# Side-chain recognition between a minibinder and cytochrome c

The target was a bacterial cytochrome c.

Target sequence: MKRLLPLLLLLAVAPLNAADHSHEHADAPAMEHRKPITLSAEEKAHIHLEMRLFLAGTQKIVTGIAANDMKLVTAAASSLGMAAAHEVPAGLRARLPLEFKKLGQATHQGFDDLARDADSLADANHALRQLGQVMSNCVSCHAMYRLEARAGGK

Starting binder sequence: MDAYEKVLEMLLNKYDFKTIKDYVKKNGLDPAEVRHFIRDYLVKNGGKDGEDELIEFFFFLIR

Backbone model:
Amino acid sequence: MKRLLPLLLLLAVAPLNAADHSHEHADAPAMEHRKPITLSAEEKAHIHLEMRLFLAGTQKIVTGIAANDMKLVTAAASSLGMAAAHEVPAGLRARLPLEFKKLGQATHQGFDDLARDADSLADANHALRQLGQVMSNCVSCHAMYRLEARAGGK
Amino acid sequence: MDAYEKVLEMLLNKYDFKTIKDYVKKNGLDPAEVRHFIRDYLVKNGGKDGEDELIEFFFFLIR
């Protein structure tokens, strides 16, 4: 009776729990040091959309810099500035940690500064340096926080 | 039908972006309000596949 280990390999044991194991990252507990931000599904959707818009807008800025299209750089950056911060519902803003909000404000302000300077200077290298500074806020926030879904007592 | 809702409908039906932008201008719509409608739709509808065009138009419709 040797190594037996018969059984295993049974894909049949598909976990089908309704608890929604889509929480994914829960399987690396010892490695996770980021602070959780507990949000409702709708609140998470607002933050996720903001992240998608930051990424897409950053891609437009990079493309504009590489092509020396400073009108594109100005336009893309201005759409990500402090006016866009107004789109976050006040109730959601009130629930976010102070340091999260400081990084968000610095990010939106940094895009406004980038848009202003791109419009007035049309200097691609200056815009690229400003973009690097703005993105350091992204790096800091993503090193510090993670989003969690709130069950809402349900 | 609200003109802002019409813009969203045109986007979902894959209308050419220049055509949609001309509609925005012709009807005196505020680009910032158009972007607000796009954000609101994406928040409510999950924002998975098929919404890449809405995000592209979000940045196309500048000024």
């Amino acid at each position: 009776m040797k190594r037996l280990l018969p059984l295993l390999l049974l894909l049949a044991v598909a976990p089908l729990n309704a608890a929604d194991h889509s929480h994914e990252h829960a399987d690396a507990p010892a490695m996770e040091h980021r602070k959780p931000i507990t949000l409702s599904a709708e609140e998470k959707a607002h933050i996720h959309l903001e992240m998608r818009l930051f990424l897409a807008g950053t891609q437009k800025i990079v493309t504009g810099i590489a092509a020396n299209d400073m009108k594109l750089v100005t336009a893309a950056a201005s759409s990500l500035g402090m006016a866009a911060a107004h789109e976050v519902p006040a109730g959601l803003r009130a629930r976010l940690p102070l340091e999260f909000k400081k990084l968000g404000q610095a990010t939106h302000q940094g895009f406004d500064d980038l848009a202003r300077d791109a419009d007035s200077l049309a200097d691609a290298n200056h815009a690229l340096r400003q973009l690097g500074q703005v993105m350091s806020n992204c790096v800091s926030c993503h090193a510090m926080y993670r989003l969690e879904a709130r069950a809402g007592g349900k | 039908m609200d003109a802002y809702e019409k813009v969203l409908e045109m986007l979902l039906n894959k209308y050419d972006f220049k055509t949609i932008k001309d509609y925005v201008k012709k009807n005196g719509l505020d680009p910032a309000e158009v972007r607000h409608f796009i954000r609101d739709y994406l928040v409510k509808n999950g924002g998975k596949d098929g919404e890449d065009e809405l995000i592209e138009f979000f940045f196309f419709l500048i000024r």

Nothing here was measured: every structure and every effect on binding is a prediction.

## 1. Variant V43Y

Binder Val43, in helix 3, rested against target His46 and was replaced by tyrosine. Computed binding went down. Tyr43 reached target Leu49 and Glu87 and gained a backbone hydrogen bond with His46, but the binder lost its Glu56 salt bridge to target Lys60 and some packing on Leu49 and Leu53. Accommodating the ring probably disturbed better contacts elsewhere.

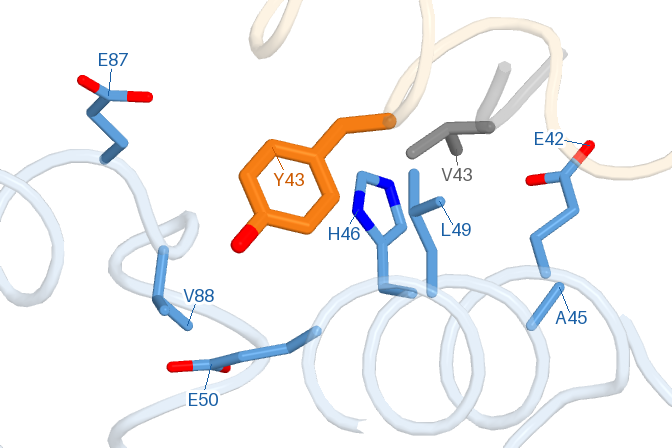
V43Y near target His46, Leu49 and Glu87, with the old side chain gray, the new one orange and target residues blue. Each close-up shows one of several predicted models, with close polar atoms joined by dashes; the text counts only contacts that most of the models share.

## 2. Variant R39H/G47Q/K48D

Binder Arg39, in helix 3, lay against target Leu49, Leu53 and Glu87 and paired with Glu50; loop residues Gly47 and Lys48 had no lasting target partners. With all three replaced, predicted binding was about the same. His39 retained only Leu49, and the loop stayed free. The binder shifted, gaining contacts around target Leu53 and Ser79 that may have offset its losses.

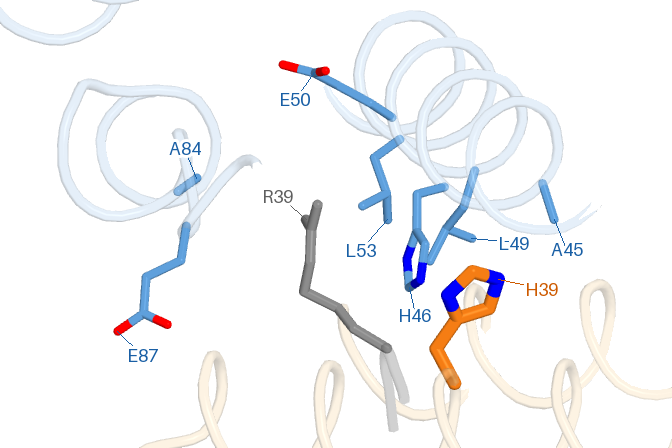
R39H beside target Leu49, Glu50, Leu53 and Glu87.

## 3. Variant F58A

Phe58, on the binder's helix 4, leaned on target Leu53. Cutting it back to alanine gave a variant expected to be a weaker binder. Ala58 made no persistent contact, suggesting that this position needed enough length to cover the nonpolar leucine.

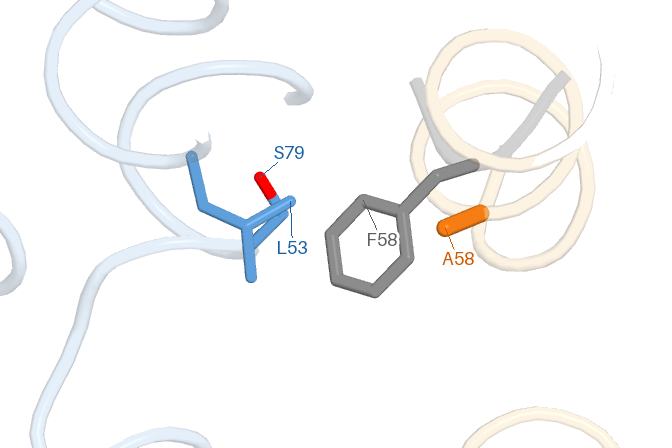
F58A with target Leu53 and Ser79.

## 4. Variant F59L

Binder Phe59, also on helix 4, covered target Leu53, Ala56, Gly57, Lys60, Ser79 and Leu80. The leucine variant was predicted to bind more weakly. Leu59 kept Ala56, Gly57 and Lys60 but lost the rest. Small alanine and glycine residues leave room on a helix surface, which the broad ring apparently filled better.

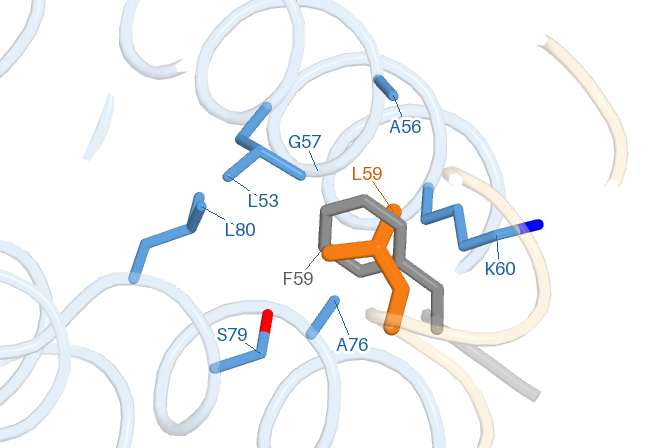
F59L among target Leu53, Ala56, Gly57, Lys60, Ser79 and Leu80.

## 5. Variant F58M

Methionine replaced the binder's Phe58 ring against target Leu53. This variant was superior by the score and became the parent. Met58 preserved the leucine contact, while binder Arg35 gained a hydrogen bond to the target's Ser79 backbone and a salt bridge to Glu87, which binder His36 released. A flexible nonpolar chain may have let the helices settle more favorably.

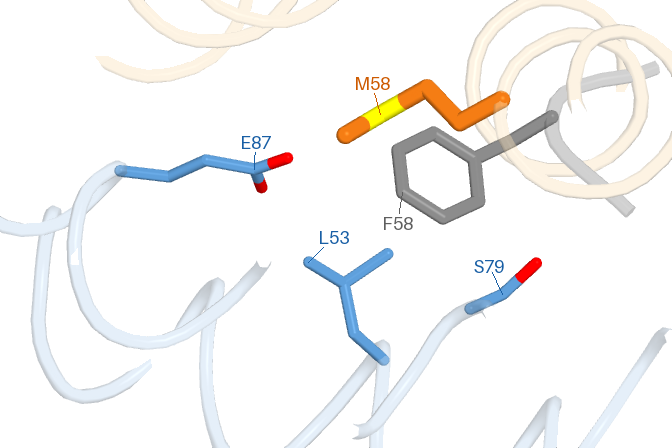
F58M near target Leu53, Ser79 and Glu87.

## 6. Variant I62A

Binder Ile62, at the end of helix 4, only grazed target Ala75, Ser78 and Ser79. Alanine made the design more likely to bind, by the model, and was carried forward. Ala62 still brushed Ala75 and Ser79, so the contacts offered little explanation. Alanine's preference for helices may have helped.

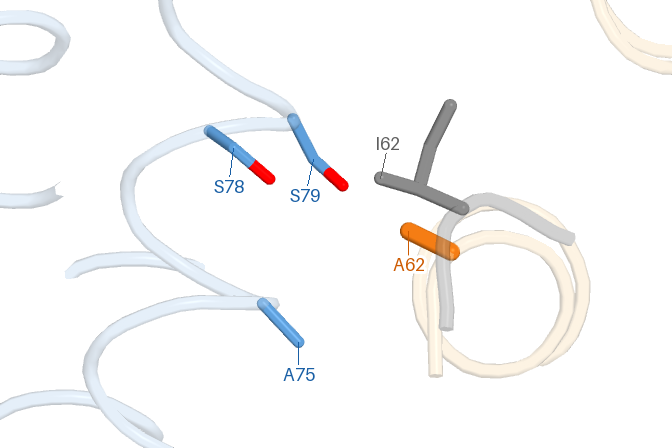
I62A facing target Ala75, Ser78 and Ser79.

## 7. Variant R39P

In the parent, Arg39 touched target Leu49 and formed salt bridges with Glu50 and Glu87. On its change to proline, computed binding fell sharply. Pro39 scarcely reached Leu49 and made neither salt bridge. Lacking a backbone amide hydrogen, proline probably also distorted helix 3.

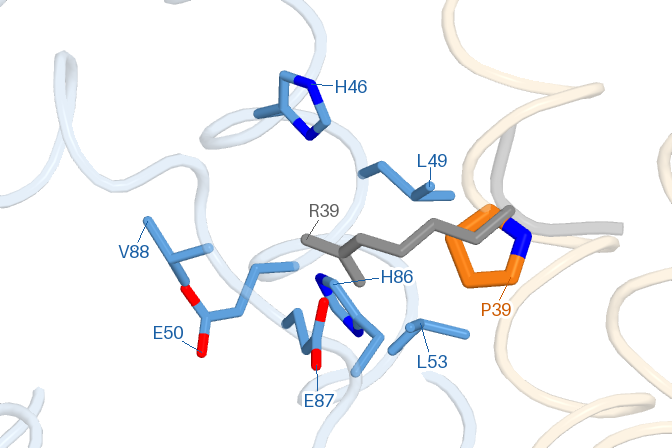
R39P near target Leu49, Glu50 and Glu87.

## 8. Variant R39H/E56D

Histidine replaced binder Arg39, the partner of target Glu50 and Glu87, and aspartate shortened binder Glu56, the partner of target Lys60. The score hardly moved, and the parent was retained. His39 packed against Leu49 and Glu87 and hydrogen-bonded to Glu50, while Asp56 kept its salt bridge. Arginine's charge appeared dispensable when another side chain covered similar ground.

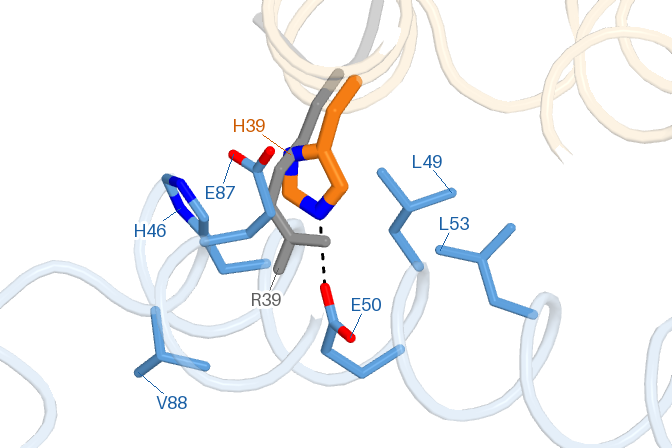
R39H among target Leu49, Glu50 and Glu87.

## 9. Variant R39F/M58Y

Aromatic rings replaced binder Arg39, between target Leu49 and the two glutamates, and Met58, on target Leu53. The pair was predicted to bind more tightly and became the parent. Phe39 spread across target His46, Leu49, Glu50, Leu53 and His86. Tyr58 kept Leu53 and both packed against and hydrogen-bonded to His86, which binder His36 also engaged. Burying this surface plausibly outweighed the lost salt bridges, although neither substitution could be credited alone.

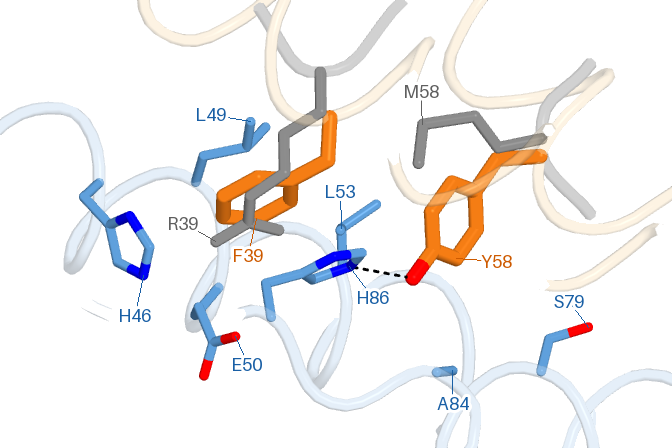
R39F/M58Y with target His46, Leu49, Leu53 and His86.

## 10. Variant F39L/V43Q/E56Y

These substitutions altered binder Phe39 on the patch around target Leu49 and Leu53, Val43 against target His46, and Glu56 opposite target Lys60. The variant was far less likely to bind, by the model, which found no reliable placement for it. Losing the ring at 39 was one possible cause, but the three effects could not be separated.

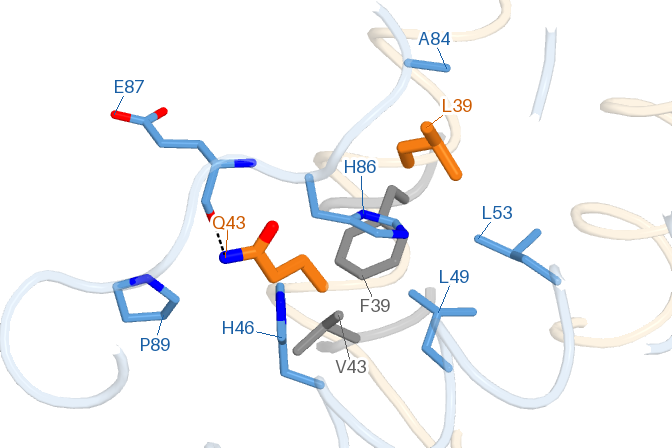
F39L/V43Q near target His46, Leu49, Leu53 and His86.

## 11. Variant V43K

Lysine took the place of binder Val43 beside target His46. Expected binding was essentially unchanged, and valine stayed. Lys43 hydrogen-bonded to His46 and also touched target Ala45. Such bonds compete with water, and fixing a flexible chain has a cost, which may explain the absence of a gain.

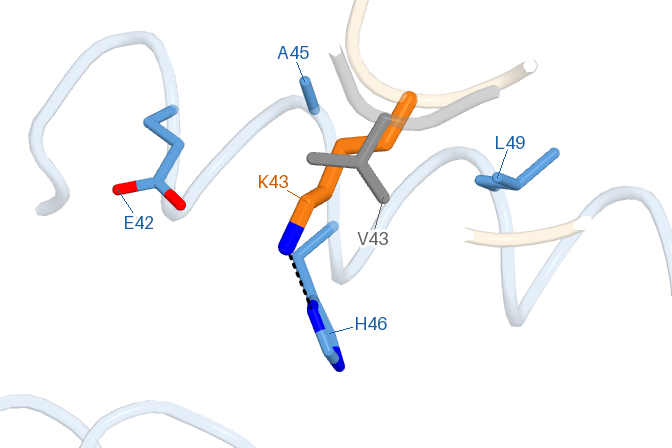
V43K beside target Ala45 and His46.

## 12. Variant H36R/D52E/R63E

Binder His36 contacted target Ala84 and hydrogen-bonded to His86 and the Ala83 backbone. Binder Asp52 skimmed target Arg52, and the terminal Arg63 touched target Ala75. Changing all three gave a variant expected to be a stronger binder, and it became the parent. Yet Arg36 only brushed His86, Glu52 had no steady partner, and Glu63 lay on target Leu72. These contacts did not explain the gain, though an acidic terminus might have suited the lysines in that part of the target.

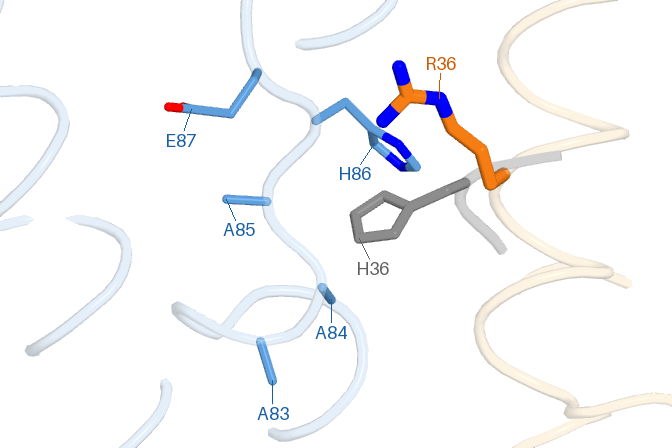
H36R near target Ala83, Ala84 and His86.

## 13. Variant E56Y

Binder Glu56, salt-bridged to target Lys60, was changed to tyrosine. Computed binding held about level, so the parent remained. Tyr56 packed along the lysine, and binder Glu63 took over the salt bridge, perhaps compensating. This tolerance made E56Y a less likely culprit in variant 10, although Glu63 had been absent there.

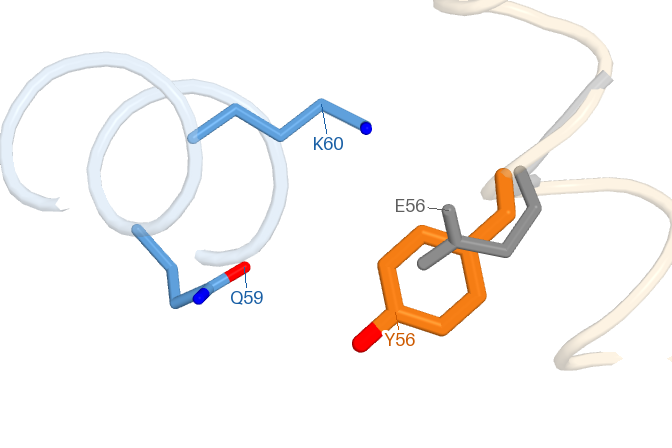
E56Y next to target Gln59 and Lys60.

## 14. Variant I55Y

Ile55, on the binder's helix 4, sat against target Leu53. Its tyrosine variant was markedly inferior by the score. Tyr55 nevertheless kept Leu53, added target Leu49 and Arg52, and hydrogen-bonded to the arginine. The contacts alone gave no reason for the drop; the larger side chain may have strained the fit between the helices.

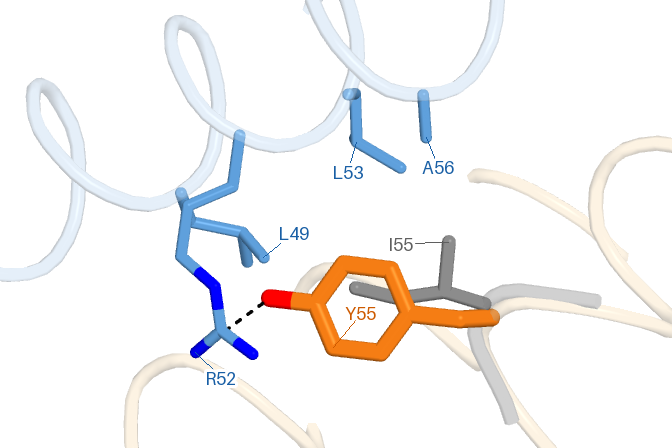
I55Y among target Leu49, Arg52 and Leu53.

## 15. Variant R35H/L42K/I55R

Binder Arg35 lightly touched target Ser79 and His86, while Leu42 and Ile55 covered target Leu49 and Leu53, respectively. With all three replaced, the design was predicted to bind much more weakly, and no dependable complex emerged. Placing charges against nonpolar leucines, close to target Arg52, was a likely cause, though no substitution was isolated.

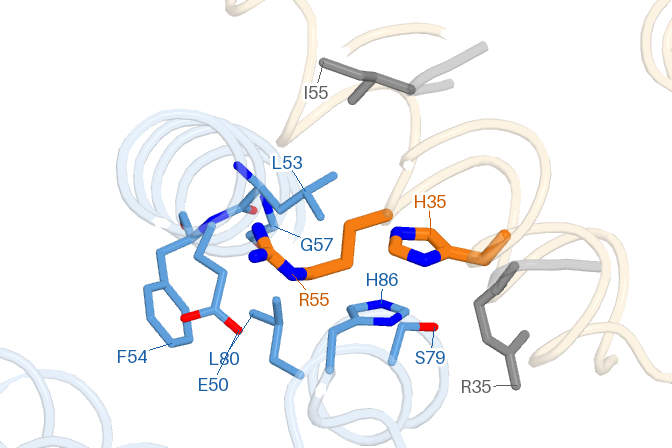
I55R and R35H laid onto the parent's pose, with target Leu53, Ser79 and His86.

## 16. Variant Y58P/E63F

Proline replaced binder Tyr58, which joined target Leu53 and His86, and phenylalanine replaced Glu63 on target Leu72. Computed binding dropped steeply, leaving the binder's position uncertain. Proline would remove the ring and its hydrogen bond and could kink helix 4 beside Phe59, but a contribution from E63F could not be excluded.

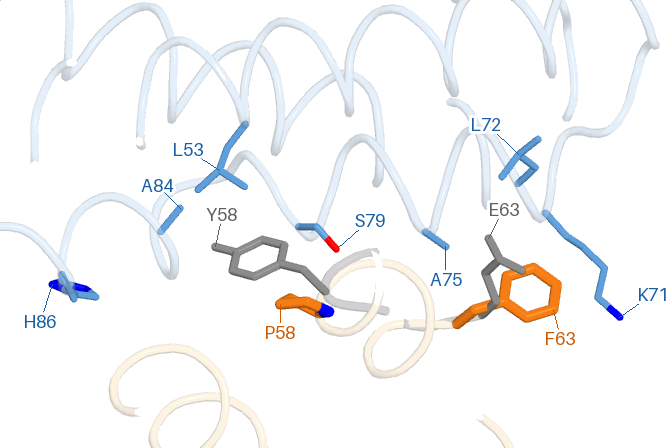
Y58P/E63F near target Leu53, Leu72 and His86.

## 17. Variant R35I/V43I/E56A

Binder Arg35 made glancing contact with target Ser79 and His86, as did Val43 around target His46, while Glu56 paired with target Lys60. The triple variant was expected to be a far weaker binder and had no trustworthy docked structure. Alanine could neither pair with the lysine nor cover it as tyrosine had, and isoleucine removed the charge at 35, but the cause remained unresolved.

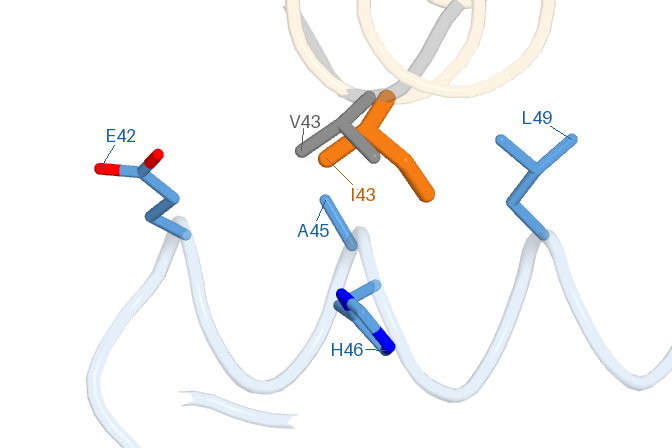
V43I laid onto the parent's pose, beside target Glu42, Ala45, His46 and Leu49.

## The best design and the target's preferences

Variant 12 was the best overall, carrying H36R/R39F/D52E/F58Y/I62A/R63E relative to the start. It was predicted to bind far more tightly than the starting binder, with a confidently modelled interface.

Final binder sequence: MDAYEKVLEMLLNKYDFKTIKDYVKKNGLDPAEVRRFIFDYLVKNGGKDGEEELIEFYFFLAE

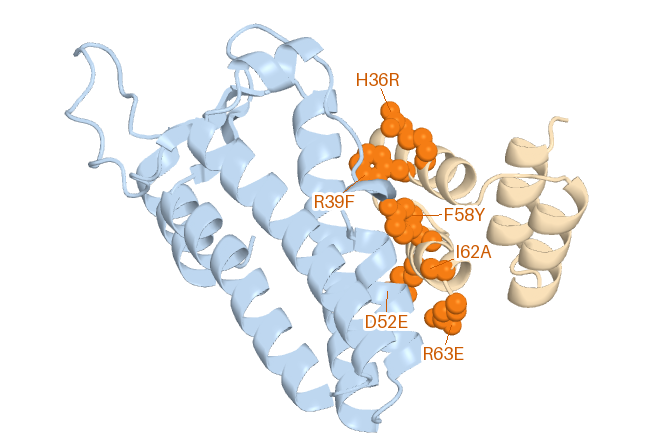
The final complex, with the target pale blue, the binder pale orange and side chains that differ from the start as orange spheres.

The predictions favored nonpolar coverage of target Leu49 and Leu53 by binder helices 3 and 4. Binder Phe59 supplied a broad ring over target Ala56 and Gly57, reaching to Leu80, and leucine was a poorer substitute. Binder Phe39 and Tyr58 were favored as a pair, sharing target Leu53 and His86, with the tyrosine adding a hydrogen bond. Aliphatic Leu42 and Ile55 completed the binder's cover of the two leucines.

At the margins, the model preferred a small residue at binder position 62, against target Ala75. Binder Glu51 and Glu56 met target Arg52 and Lys60, although position 56 also accepted tyrosine when Glu63 could supply the charge.

The predictions argued against proline within the binding helices, trimming the large side chains at binder positions 58 and 59, and, less certainly, charges at 42 and 55. They also disfavored tyrosine at 43 or 55, where extra contacts came with weaker computed binding.